# Reshaping a nanobody against a DUF3368 protein

The target is a DUF3368 domain-containing protein from Thermoanaerobacteraceae.

Target sequence: MRKVVANSTPLIILSNINKIKILEQLYGTIYVPFGVFEEVNFAGDFKNYDFIKIVNIKNKEAKQFFPVSLHKGEIEVMILAKEINADLCIIDDYLARKHAKNLGLTVTGTLGVLIKSTENCTMKS

Starting nanobody, numbered sequentially along the chain: QVQLQESGGGLVQAGGSLRLSCAASGHDGIFLTMGWFRQAPGKEREFVGAITFIGGYTSYADSVKDRFTISRDNAKNTVYLEMNNLKPEDTAVYYCAASDIQTPKLGSRGLYDYWGQGTQVTVSS

Predicted complex (target, then binder):
Amino acid sequence: MRKVVANSTPLIILSNINKIKILEQLYGTIYVPFGVFEEVNFAGDFKNYDFIKIVNIKNKEAKQFFPVSLHKGEIEVMILAKEINADLCIIDDYLARKHAKNLGLTVTGTLGVLIKSTENCTMKS
Amino acid sequence: QVQLQESGGGLVQAGGSLRLSCAASGHDGIFLTMGWFRQAPGKEREFVGAITFIGGYTSYADSVKDRFTISRDNAKNTVYLEMNNLKPEDTAVYYCAASDIQTPKLGSRGLYDYWGQGTQVTVSS
Repeated sequence: MRKVVANSTPLIILSNINKIKILEQLYGTIYVPFGVFEEVNFAGDFKNYDFIKIVNIKNKEAKQFFPVSLHKGEIEVMILAKEINADLCIIDDYLARKHAKNLGLTVTGTLGVLIKSTENCTMKS
Repeated sequence: QVQLQESGGGLVQAGGSLRLSCAASGHDGIFLTMGWFRQAPGKEREFVGAITFIGGYTSYADSVKDRFTISRDNAKNTVYLEMNNLKPEDTAVYYCAASDIQTPKLGSRGLYDYWGQGTQVTVSS
């Protein structure tokens, strides 16, 4: 089973273009830390999709070991990804992607998600 | 250490009403989901209903729908169960449950990591 954690920017962009459901098609369940959800809670109705799980991180003390240049949501994505042994993180910010890779996490961005969904559509048509 | 404490149980005549409360202590944030399960003698613990923090969404077992109402007080990390038009088959030990996860499907026991000790509700004929 694939475990995928998403940051705020990918969720906002996909929601704004009415493409949020491609996340289910590509990955199944999407995990979203509560800190990320707080950043996007006025942006859309993605909280109502069965494939999205909003999660409190358990290891809140780990936040103190992250650079101050990272936002709370980005830190929580990386902490949650480690807690659940995530296969993939969807993160757009350059510094956050760099830090996640240094932690041994696999990352993609919103563009990567959209390209992947287009490859599936091309194969079917 | 997280602890959940139910209160408000007791003996009530059929057709009557009862209000259960569950207060949490030892948690350093807000539960994303809180709910109620019940267990009658000789039966498995069954879902009664739950409420989410984000959006305040509720879900109920069919057997209690339109008779029971769940609400929460987020400032106190407390969940309530209003039980109306009680029937003898509602007799059970009622357990408060809580989760650090919010998902649209709320009825699985596996969603809930924290449980109260239970309070007895007895409905006489």

All structures and binding outcomes here come from computational prediction, not measurement.

## 1. L32→Q

Owing to L32→Q in CDR1, the predicted complex weakens drastically. The leucine nestles against target F34, I54, V55 and N56, a largely hydrophobic patch where a helix meets a strand. With glutamine, the model cannot place the binder reliably. I suspect a polar amide is a poor substitute on so greasy a surface. The starting design remains the incumbent.

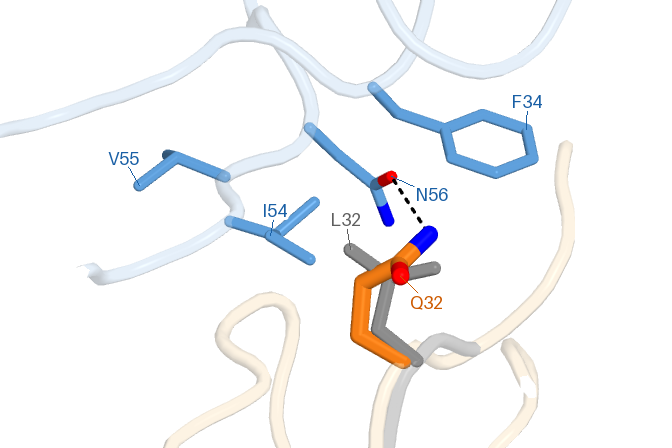
L32→Q beside target F34, I54, V55 and N56, with the old side chain gray, the new one orange and target residues blue. Here and below, any dashes link polar atoms that lie close in one sampled model; the description keeps to bonds found in a majority of the models.

## 2. I54→M and D100→Q

Our model suggests that I54→M in CDR2, together with D100→Q in CDR3, hinders recognition of the target. Methionine keeps the isoleucine's contacts with target F34, F37 and I54 but loses K47. Glutamine, like the aspartate, hydrogen-bonds to target N56 and pairs with its backbone. Elsewhere, the salt bridge from binder D28 to target K60 disappears. Either swap could be responsible, and neither is kept.

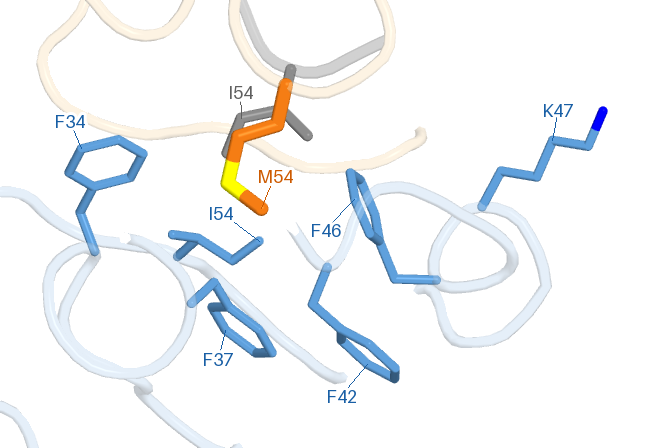
I54→M among target F34, F37, K47 and I54.

## 3. D100→E

It is through D100→E that the binder is modified, and its predicted affinity falls. Glutamate preserves the charge and the same kinds of contact with target N56, though binder D28 again loses its salt bridge. Charge alone is evidently not enough. The extra methylene may make the fit against N56 less comfortable, so the aspartate stays.

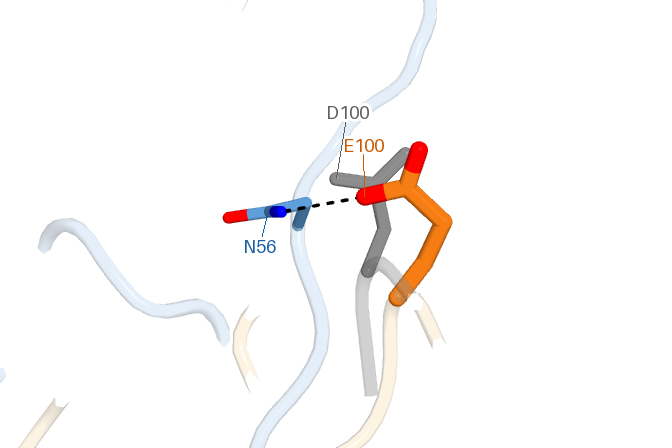
D100→E next to target N56.

## 4. T103→S

Following T103→S in CDR3, this binder is expected to bind more weakly. Threonine only grazes target D50, I52 and K53, and serine grazes K53 alone. Binder D28 trades its salt bridge with K60 for a backbone hydrogen bond. These small changes explain little, though the branched threonine may help keep the loop extended alongside the target strand. The incumbent stands.

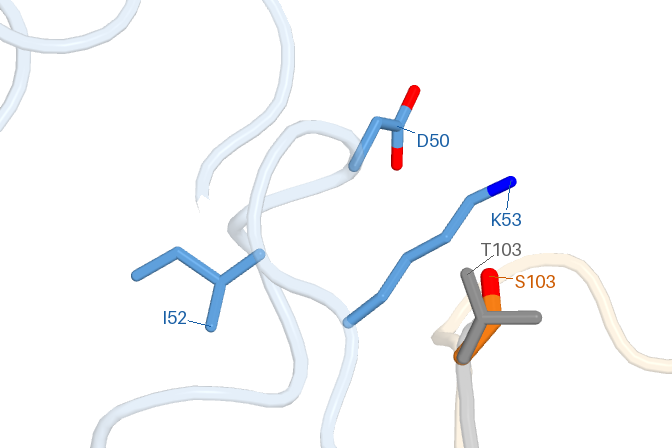
T103→S near target D50, I52 and K53.

## 5. I30→P

The binder is altered by I30→P in CDR1, and its modelled grip tightens. Proline retains the backbone hydrogen bond to target N56 and adds a contact with F34 that isoleucine lacked. Its ring plausibly stiffens the loop while presenting a small nonpolar face to the phenylalanine.

Binder I101 slips off target V55, and D28 again exchanges its salt bridge for a backbone hydrogen bond, so a design can improve without that bridge. This becomes the incumbent.

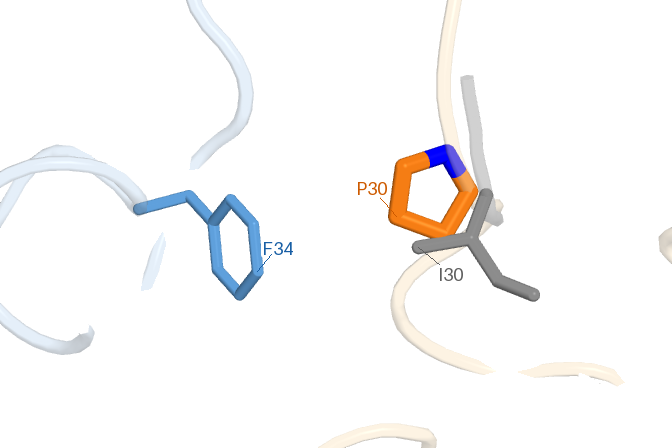
I30→P beside target F34.

## 6. D28→N and F53→P

Here's my read on the prediction for D28→N in CDR1 with F53→P in CDR2: probably a loss in affinity. Asparagine keeps the backbone hydrogen bond to target K60 but removes a negative charge near that lysine. Proline gives up the phenylalanine's contact with target F34, and binder P30 loses F34 too. The lost charge or a distorted CDR2 backbone could each matter. Both swaps are dropped.

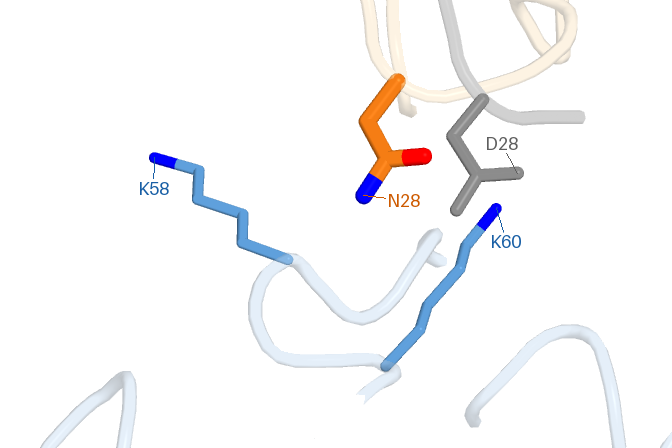
D28→N near target K58 and K60.

## 7. H27→T and D100→T

With H27→T in CDR1 and D100→T, the computed complex weakens greatly. H27 only brushes target N56, and its replacement makes no lasting contact. T100 keeps the backbone pairing with N56 and touches K58, but loses the aspartate's additional hydrogen bond to N56.

Binder D113 gains a salt bridge to target K58 and I101 regains V55, while D28 loses K60 and P104 loses Y49. I suspect the missing N56 bond, though the paired swaps prevent a firm assignment. The incumbent is unchanged.

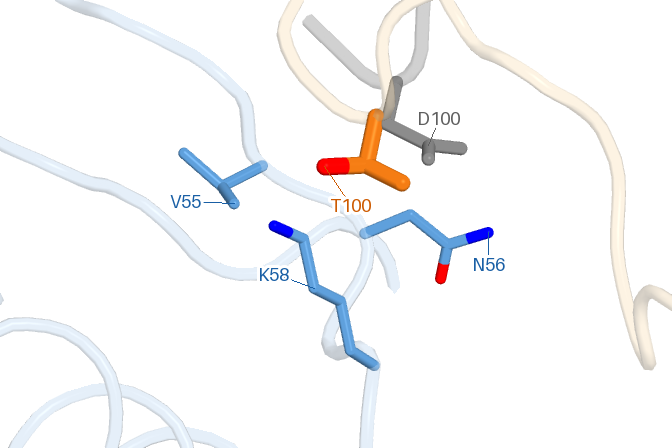
D100→T beside target V55, N56 and K58.

## 8. L32→I and Y57→K

The model suggests that L32→I, combined with Y57→K in CDR2, severely hinders recognition. In the incumbent, L32 covers target F34, I54, V55 and N56, and Y57 leans on K47. After the swaps, no dependable arrangement of the complex emerges. Isoleucine branches closer to the backbone and may fit the patch badly, while the new lysine could repel target K47. I cannot separate the two effects, and neither swap goes forward.

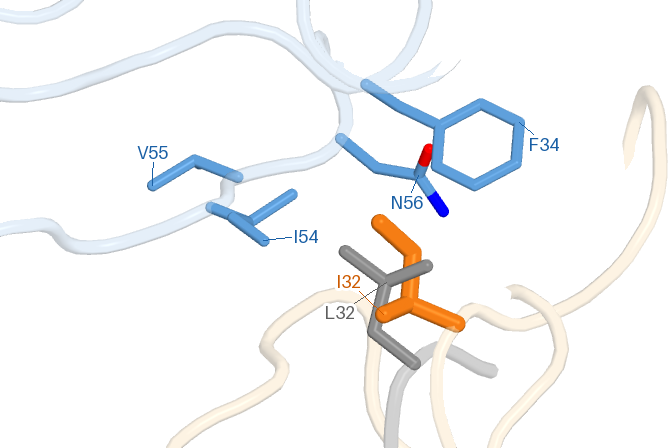
L32→I with target F34, I54, V55 and N56.

## 9. D100→Y

The swap here is D100→Y, and predicted affinity falls steeply. Like threonine, tyrosine keeps the backbone pairing with target N56 and reaches K58, but lacks the additional hydrogen bond. Binder I101 picks up target K53 and V55, while D28 lets go of K60. With only one swap in play, this is better evidence that added surface contact cannot replace what the aspartate supplies. D100 stays.

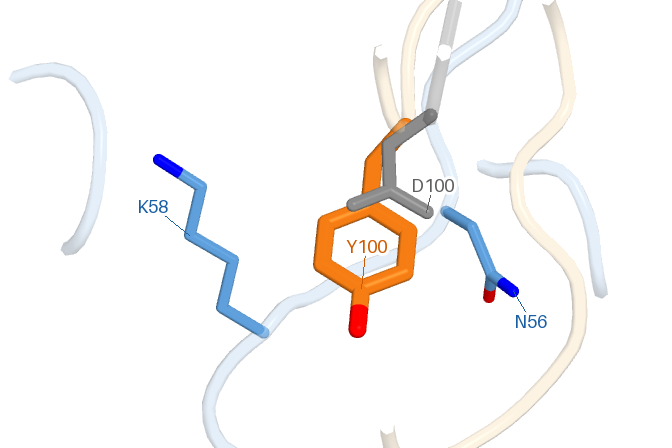
D100→Y beside target N56 and K58.

## 10. G29→R and D100→N

Following G29→R in CDR1 and D100→N, the binder is predicted to bind more weakly. Glycine just skims target K60, whereas arginine lies against F34 and N56 and forms a salt bridge with E76, at the price of approaching the positive K63. Asparagine preserves the aspartate's contacts with N56 without its charge.

Binder D28 loses K60 and P30 loses F34, so the arginine may be displacing its neighbours, although the neutralized position 100 could also be the cost. The incumbent holds.

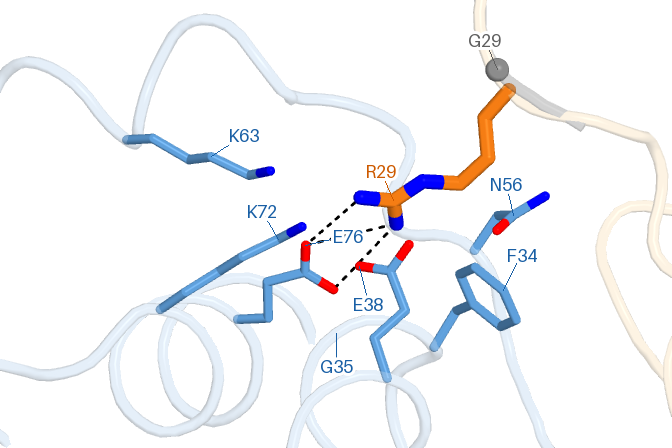
G29→R among target F34, N56, K63 and E76.

## 11. I54→V and P104→S

The binder is altered by I54→V and, in CDR3, P104→S, and its computed grip tightens. Valine stays against target F34 and I54 but falls short of F37. P104 rested on the target loop at N48, Y49 and D50; serine concentrates on D50 and hydrogen-bonds to it. A hydroxyl suits that acidic residue as proline cannot, making it an attractive explanation, but neither swap is tested alone. Both enter the new incumbent.

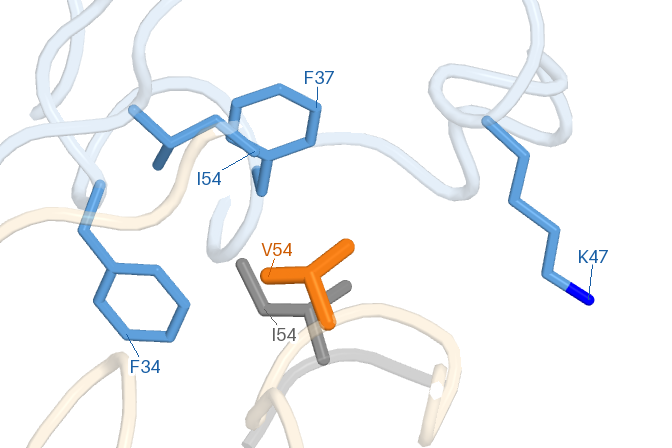
I54→V among target F34, F37, K47 and I54.

## 12. D100→L

My read on the model's result for D100→L: probably a large loss in affinity. Leucine is close to aspartate in shape, pairs with the target N56 backbone and touches K58, but its side chain cannot hydrogen-bond. Binder V54 gains target F37, to no avail. As with threonine and tyrosine, losing the additional N56 bond accompanies a severe drop, which argues that polar chemistry matters here. The swap is discarded.

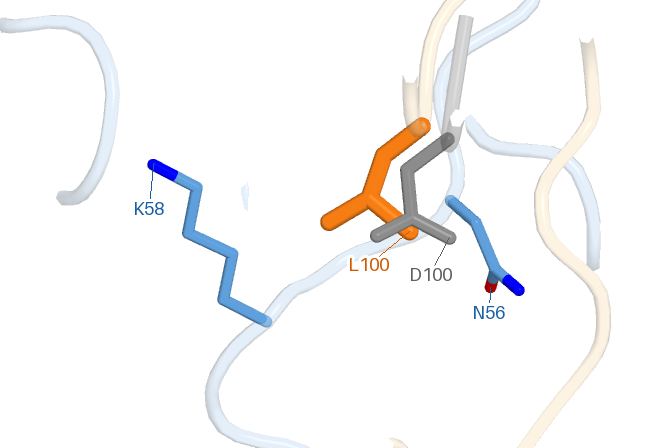
D100→L beside target N56 and K58.

## 13. F53→A

Owing to F53→A, the predicted complex strengthens. The phenylalanine lay against target F34, which alanine hardly reaches, yet binder V54 now contacts F37 and T103 settles against K53. Removing the bulky ring may let the neighbouring surfaces seat better. It also suggests that the setback in design 6 came from proline itself or from D28→N, more than from losing the ring. This is the new incumbent.

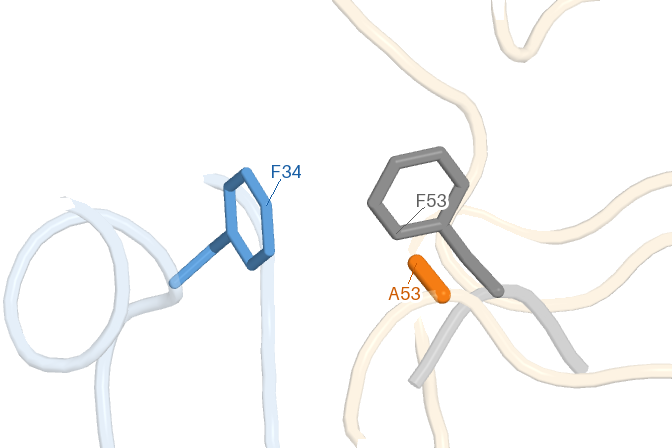
F53→A beside target F34.

## 14. V54→T

Our model suggests that V54→T greatly hinders recognition. Valine contacts target F34, F37 and I54, while threonine retains only F34. The damage spreads: binder P30 loses F34, I101 loses V55, and S104 no longer rests against D50. Since the two side chains are nearly the same size, the likely cause is a hydroxyl placed in a hydrophobic cluster. Valine is retained.

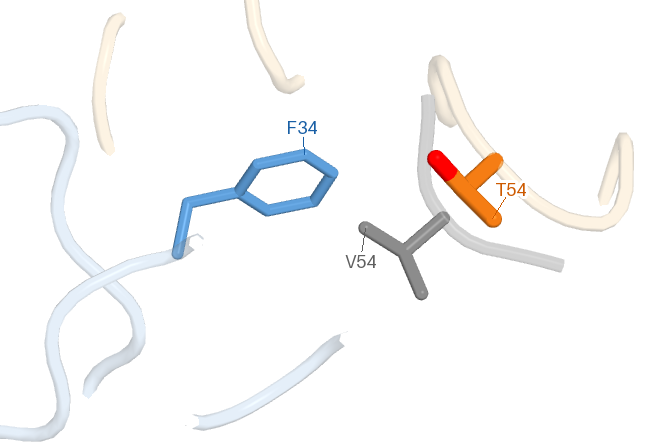
V54→T beside target F34, with the old binder laid onto the new pose.

## 15. P30→F and Q102→V

With P30→F and, in CDR3, Q102→V, predicted affinity falls sharply. Phenylalanine keeps proline's contact with target F34 and its backbone hydrogen bond to N56. Valine keeps glutamine's contact and backbone pairing with target I54 and adds F46. Only the bond from binder D28 to K60 disappears, so the contacts hardly account for so large a drop. Lost CDR1 rigidity is one possibility. Neither swap is kept.

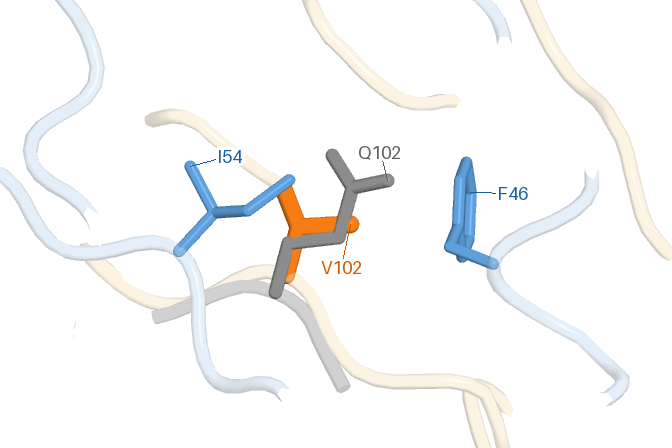
Q102→V beside target F46 and I54.

## The final design

Design 13 is the best overall, carrying I30→P, F53→A, I54→V and P104→S. Its interface is modelled with confidence, and it is predicted to bind far better than the starting nanobody.

Final sequence: QVQLQESGGGLVQAGGSLRLSCAASGHDGPFLTMGWFRQAPGKEREFVGAITAVGGYTSYADSVKDRFTISRDNAKNTVYLEMNNLKPEDTAVYYCAASDIQTSKLGSRGLYDYWGQGTQVTVSS

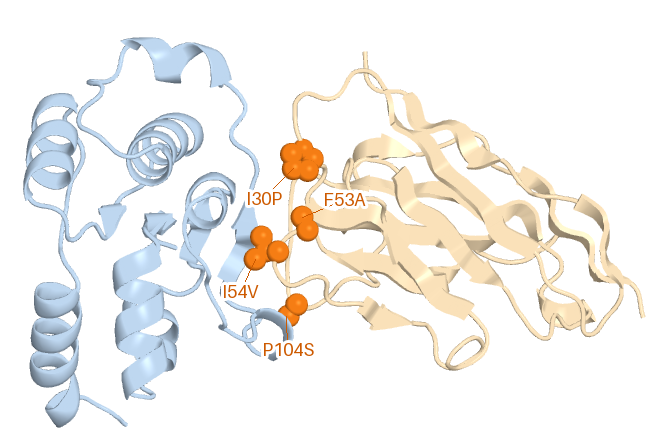
The whole final complex, with the target pale blue, the binder pale orange and side chains that differ from the start as orange spheres.

## What this target wants

The predictions favor compact nonpolar side chains around target F34, F37 and I54: proline at binder position 30, leucine at 32 and valine at 54, with a small alanine at 53.

Along the target strand, they favor backbone pairing from binder D100 to N56 and from Q102 to I54, with I101 against V55 and T103 against K53. Position 100 prefers a short, acidic hydrogen-bonding side chain, and no design that replaces the aspartate improves.

Around this core, the favored contacts are polar. Binder S104 and K105 meet target D50 with a hydrogen bond and a salt bridge, Y57 hydrogen-bonds to the backbone of G44 and F46, and D28 makes a backbone hydrogen bond to K60.

The predictions advise against polar side chains at binder positions 32 and 54, trimming T103 to serine, and above all giving up the additional hydrogen bond from position 100 to target N56. They also warn against adding bulk just to gain contacts, since several designs that touch more target residues fare worse.